The target was the ribosomal protein eL8/eL30/eS12/Gadd45 domain-containing protein of an Acholeplasmataceae bacterium, possibly just one domain of it. The site lay on helices near the two ends of its chain and on an adjoining loop.

Target sequence: MRGVLGLIQRARKLTTGTDLVINGLQKQEVYLVLVSSDASKNTKKKITDKANYYGVNILEIDDYLLNQSIGKMNVKVCGITDEGFANLLVSKKGM

Starting design, an 86-residue helical minibinder: SDEELAEAVAGSLWRYYVSKNPGLSEEVKELIREHLKLATRLFLLSGDDDRFFENMAFAKRAAESGDPEAVREKIAEVKRLIAEAQ

The predicted pose of the binder on its target:
Amino acid sequence: MRGVLGLIQRARKLTTGTDLVINGLQKQEVYLVLVSSDASKNTKKKITDKANYYGVNILEIDDYLLNQSIGKMNVKVCGITDEGFANLLVSKKGM
Amino acid sequence: SDEELAEAVAGSLWRYYVSKNPGLSEEVKELIREHLKLATRLFLLSGDDDRFFENMAFAKRAAESGDPEAVREKIAEVKRLIAEAQ
């Protein structure tokens, strides 16, 4: 398991689920969106369009890695609610 | 390494708090950075998310107040907890 994402989850700086993440984007409380590689094309398009509209980065992440790192089973969309943590994940994407 | 991760996480949070409080003395900025690194190391050892959140909340208040003695006291507390967790 990648320790960085688990740290953010342990620090309670995550929101999960498409509706809650969109709500957070609207409130300018989400600084990074993570979308599962297994999310449907419609879900990926919807959340990508919303993230772009609010000027927030979106990253695709392996479904198993995402859910294992945050101790969940079926999360397809996750939002990072801390700016510093969001930057850390973006700079680690290429690893 | 875990140390590189802890430093990167602390640095990102430090920059956020410093940017929100541009009037901070250099002494307080340095103390907050040390506190954030130690709090992150403690989190990695203990997995205690509530204490990590408390340390983050403390760091924010310290950045707002600019009180170096409060940060020194918190650093000492976190160091004791790290020693107990090892």

All structures and binding effects described here, however plausible, were computed rather than measured. Each variant was made from and compared with the template, the best design up to that point. Substitutions always refer to the binder.

## Variant 1: Y16F

Bearing the Y16F substitution, the binder was predicted to bind the target with about unchanged strength. The change removed a hydroxyl from helix 1. Neither this variant nor the starting design could be placed reliably on the target, so there were no contacts to compare, and the template stayed.

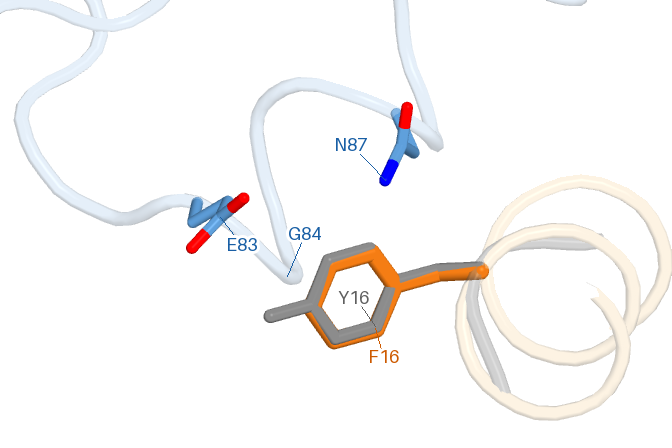
Y16F near target E83, G84 and N87, with the old binder overlaid on the new pose (old side chain gray, new one orange, target residues blue). Dashes in these pictures mark polar contacts in a single prediction; the discussion ignores those that don't recur across predictions.

## Variant 2: L5K, A8Q, L13M

With L5K, A8Q and L13M, the binder was expected to hold the target less firmly. These substitutions made helix 1 more polar overall, but neither design had a dependable binding position to explain the decline. They were dropped.

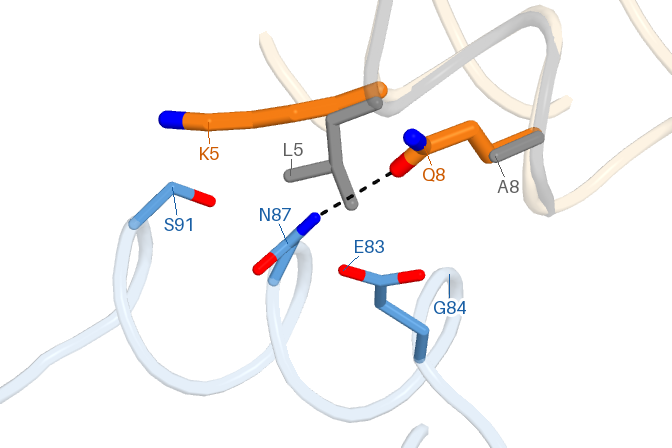
L5K and A8Q with target E83, G84, N87 and S91, the old binder overlaid on the new pose.

## Variant 3: A8E, Y16F

The A8E/Y16F variant, set against the template, was a roughly equivalent binder in prediction. Helix 1 gained a negative charge and lost a hydroxyl, yet its placement remained uncertain. The starting design remained the template.

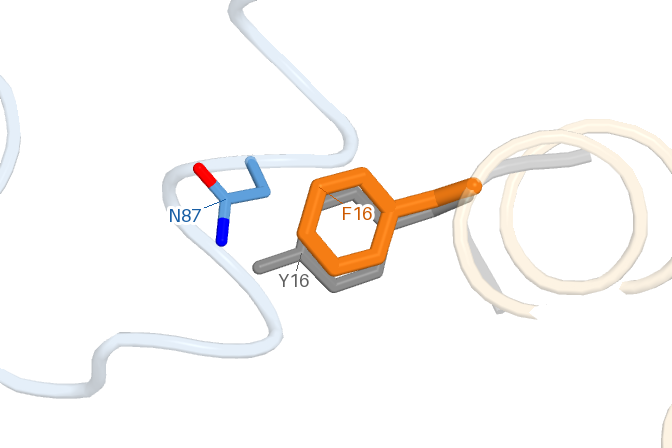
Y16F near target N87, with the old binder overlaid on the new pose.

## Variant 4: S12G, D49P, M56L

The combination of S12G, D49P and M56L was classed as strongly affinity-enhancing in prediction. A well-defined complex appeared. In helix 3, P49 rested on target A11 and L56 on target F85, while G12 in helix 1 just grazed target L88.

Replacing a charged aspartate with proline may have suited the small, nonpolar A11, and glycine may have let helix 1 approach more closely. No substitution could be credited individually, and all three entered the template.

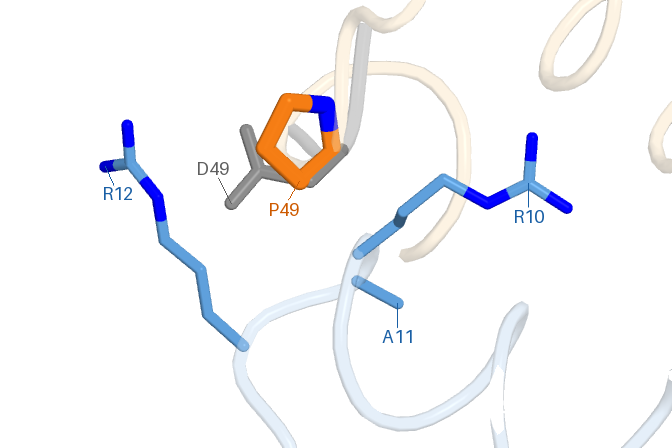
D49P beside target R10, A11 and R12, with the old binder overlaid on the new pose.

## Variant 5: F43Y

The predicted effect of F43Y was much weaker binding. In helix 2, F43 had lain against target L7, R10 and A11. Tyrosine kept those contacts and added hydrogen bonding to the backbone of R10 and A11, but binder F52 lost contact with A11.

A hydroxyl must shed water to enter an interface, and accommodating this one may have disturbed the neighbouring packing. The template kept F43.

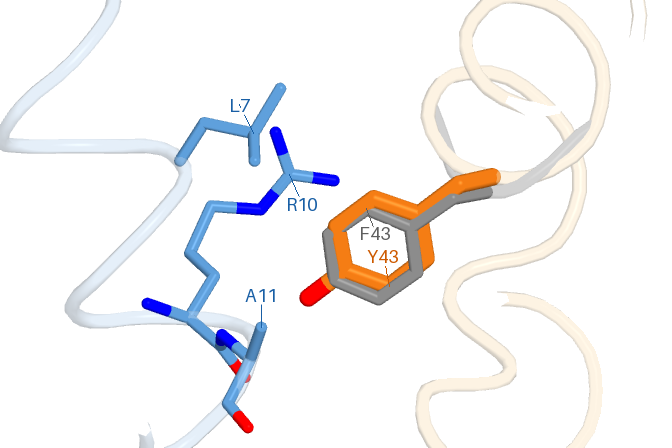
F43Y against target L7, R10 and A11.

## Variant 6: L5H, V9L

When L5H and V9L were introduced into the template, predicted binding declined sharply. In helix 1, L5 had covered target G3, V4 and L7, and V9 had brushed target V4, L7, F85 and L88. The variant no longer docked reliably. Histidine may have been too polar for this patch, or leucine too bulky at position 9. Neither was kept.

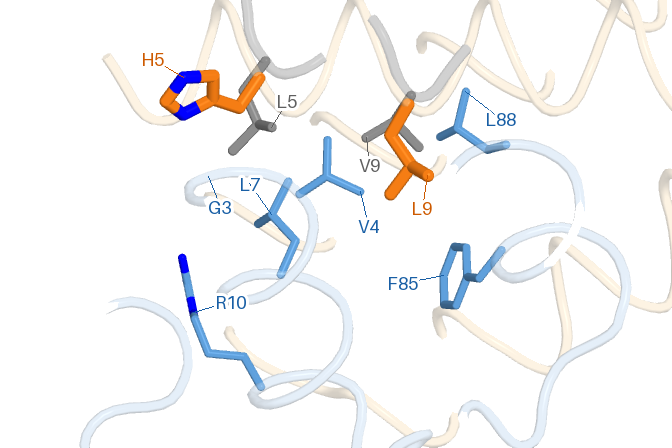
V9L and L5H with target G3, V4, L7, R10, F85 and L88.

## Variant 7: L5M, P49L

Bearing L5M and P49L, the binder was predicted to bind far less strongly. L5 had met target G3, V4 and L7, and P49 target A11, but the variant had no trustworthy placement. Both new residues were nonpolar, suggesting that leucine's branched shape or proline's compact, rigid ring mattered beyond hydrophobicity. The template stood.

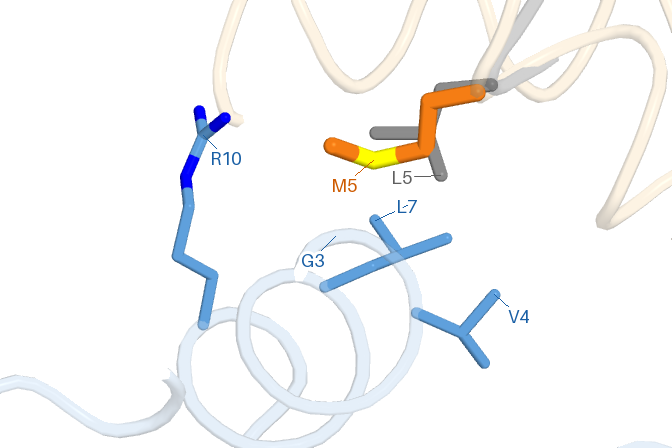
L5M near target G3, V4, L7 and R10.

## Variant 8: V9Y, Y16T, F52M

With V9Y, Y16T and F52M, the modelled binder held the target much less firmly. Y16 had lain along target E83, G84 and N87, hydrogen-bonding to E83, while F52 in helix 3 had spanned target L7, A11 and F85. The variant removed both rings, put a large one where V9 had made only light contact, and lost its defined position. Any of these changes could have been responsible, and none was retained.

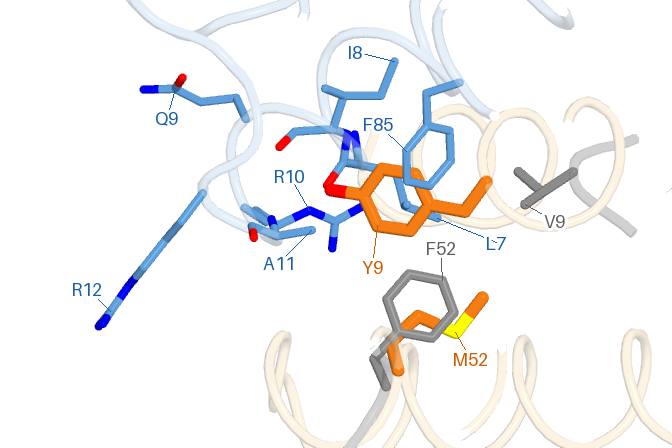
V9Y and F52M with target L7 through R12 and F85, the variant overlaid on the earlier design's pose.

## Variant 9: G12A, F43Y

The G12A/F43Y variant was computed to be a far weaker binder than the template. G12 had skimmed target L88, and F43 had contacted target L7, R10 and A11. F43Y alone had been damaging but had preserved a defined complex, whereas this pair did not. Alanine's added methyl may therefore have crowded the approach to L88. Both were discarded.

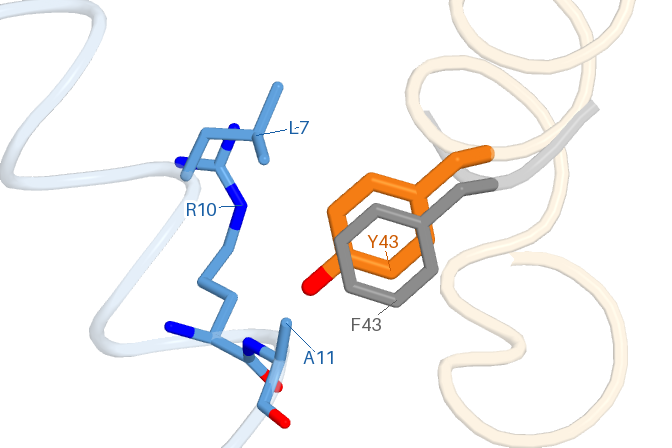
F43Y near target L7, R10 and A11.

## Variant 10: A8E

Prediction classed A8E as affinity-enhancing. In helix 1, alanine had scarcely reached target L88 and K92. The longer glutamate lay against target V4 and K92 and formed a salt bridge with the lysine, so either reach or charge could have helped. A8E joined the template. It had shown no benefit in variant 3, presumably because that binder lacked a settled position.

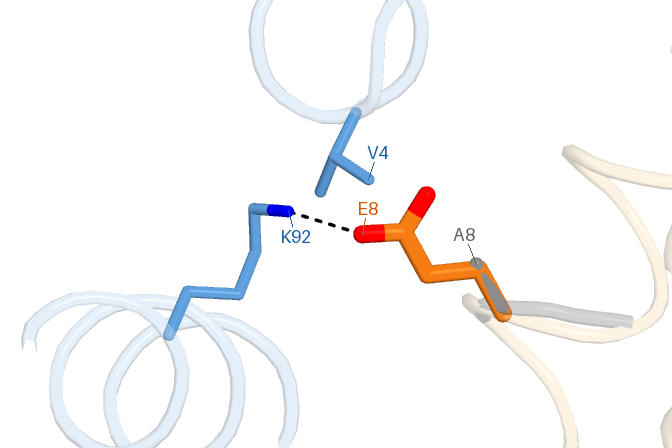
A8E with target V4 and K92.

## Variant 11: Y16F, F53S

The computed effect of Y16F together with F53S was stronger binding. F16 gave up tyrosine's hydrogen bond to target E83 but stayed against E83, G84 and N87. In helix 3, F53 had leaned on target A11 and K13, whereas serine hydrogen-bonded to K13. Elsewhere, binder V9 settled onto target F85, and binder K20 formed a salt bridge with E83.

A small polar residue may have suited the loop at K13 better than a bulky ring, although this variant could not separate the two substitutions. Both were carried forward.

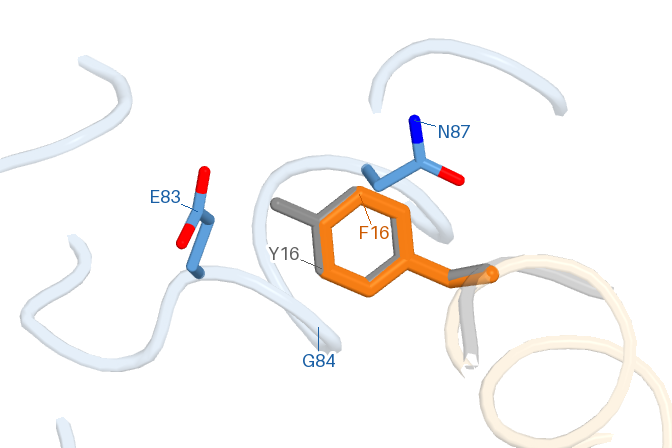
Y16F against target E83, G84 and N87.

## Variant 12: T40M, S53E

When T40M and S53E were introduced, predicted binding declined. Methionine in helix 2 pressed on target L7, which threonine had hardly touched, and E53 replaced serine's hydrogen bond to target K13 with a salt bridge. Binder V9 also gained contact with target L7 and L88, and binder Y17 hydrogen-bonded to target D82.

However, binder E8 left target V4, F52 left target L7, and the K20 salt bridge disappeared. The longer side chains may have shifted the binder at the expense of established contacts. The template was unchanged.

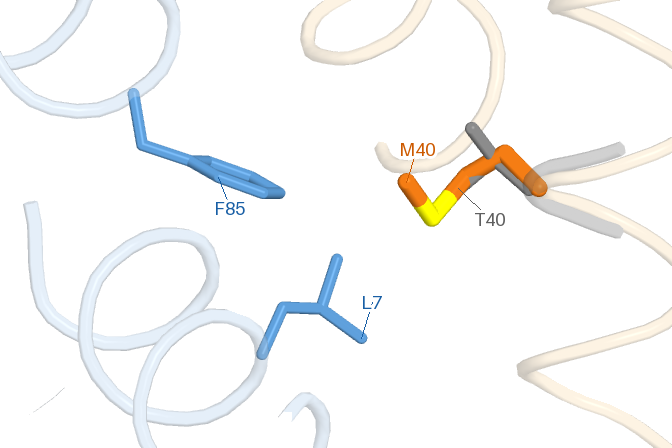
T40M with target L7 and F85.

## Variant 13: F16Y

Bearing F16Y, the binder was predicted to bind about as strongly as before. The ring stayed against target E83, G84 and N87, and the hydrogen bond to E83 returned as binder K20 lost its salt bridge there. One polar interaction apparently compensated for the other. This reversal pointed to F53S as the main source of the gain in variant 11. The template kept F16.

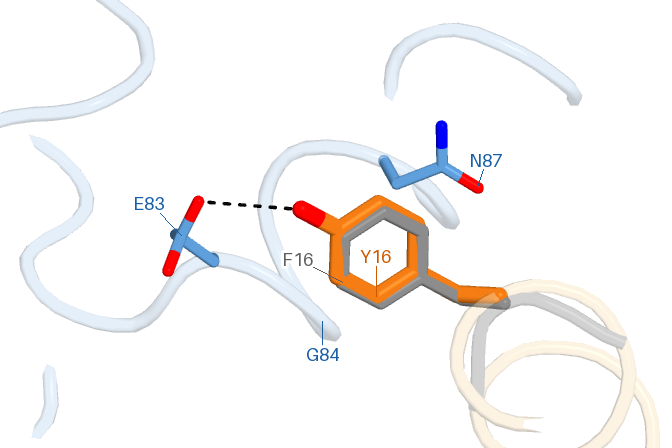
F16Y against target E83, G84 and N87.

## Variant 14: E8V

With E8V, the binder was expected to hold the target about as firmly. Valine lost the salt bridge and the contact with target V4 but still rested on target K92. Contact with that lysine, whose long stem is nonpolar, thus seemed more important than charge pairing. E8 was retained.

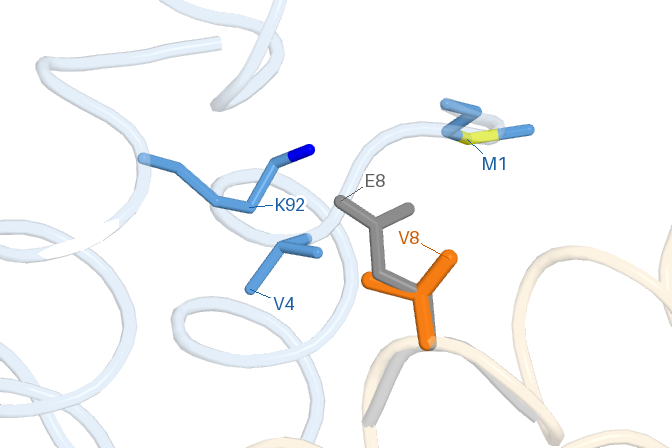
E8V with target M1, V4 and K92.

## Variant 15: V9A, L13Y, F16M

The V9A/L13Y/F16M variant, set against the template, was a much weaker binder in prediction. A9 only brushed target L7, F85 and L88, where valine had sat firmly on F85. Y13 kept leucine's contact with target G84 and hydrogen-bonded to target D82, but lost F85. M16 still met target E83 and N87 but not G84. Binder K20 lost its salt bridge, and binder L44 left target L7.

Poorer coverage of G84 and F85 by helix 1 probably outweighed the new hydrogen bond. None of the three was kept.

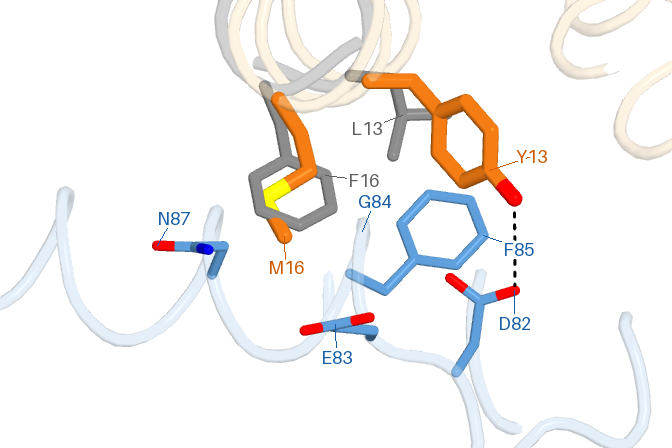
L13Y and F16M with target D82, E83, G84, F85 and N87.

## Variant 16: V9N

V9N was classed as affinity-reducing in prediction. Asparagine kept valine's contact with target F85 and added target L7, and binder L56 regained contact with F85. However, binder E8 no longer lay against target K92, nor L44 against L7. Placing a polar amide between nonpolar residues, without a new hydrogen bond to the target, was probably costly. The template kept V9.

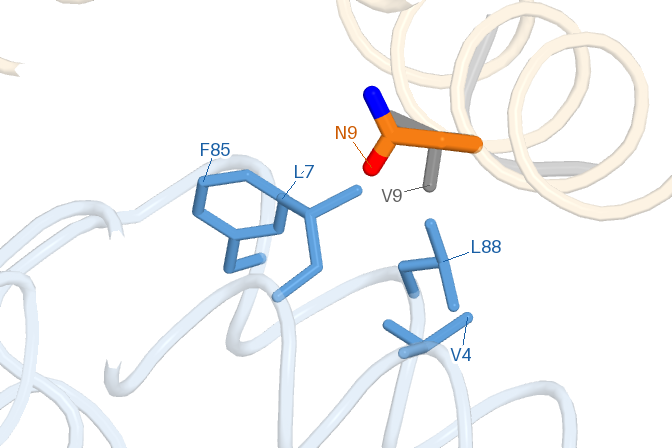
V9N with target V4, L7, F85 and L88.

## The design and its interface

The best design was variant 11, carrying A8E, S12G, Y16F, D49P, F53S and M56L. It was predicted to bind far more strongly than the starting design, with a confidently modelled interface.

Final sequence: SDEELAEEVAGGLWRFYVSKNPGLSEEVKELIREHLKLATRLFLLSGDPDRFSENLAFAKRAAESGDPEAVREKIAEVKRLIAEAQ

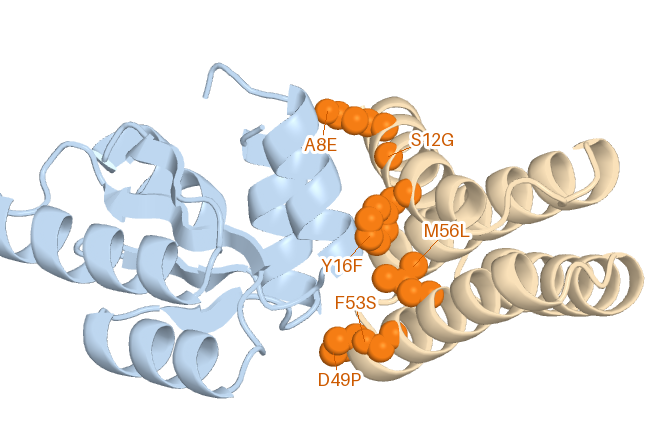
The final complex, with the target pale blue, the binder pale orange and side chains that differ from the start as orange spheres.

The predictions favored a closely fitted nonpolar core over target V4, L7, A11, G84 and F85. Binder L5, V9 and L13 supplied aliphatic side chains from helix 1, joined by F43 and L44 from helix 2 and P49 and F52 from helix 3. G12, P49 and L56 arrived together with the defined complex, although their separate contributions remained unresolved.

Around that core, the predictions favored a residue reaching target K92 at position 8, either glutamate or valine, and an aromatic ring at 16, either phenylalanine or tyrosine. Binder K20 paired with target E83, and a small serine at 53 suited target K13.

The clearest things to avoid were a hydroxyl on the ring at 43 and a polar amide at 9. Resizing residue 9, enlarging G12 and replacing L5, L13, P49 or F52 also fared poorly, but only in combinations. Extra hydrogen bonds or salt bridges brought no predicted gain when the surrounding packing suffered.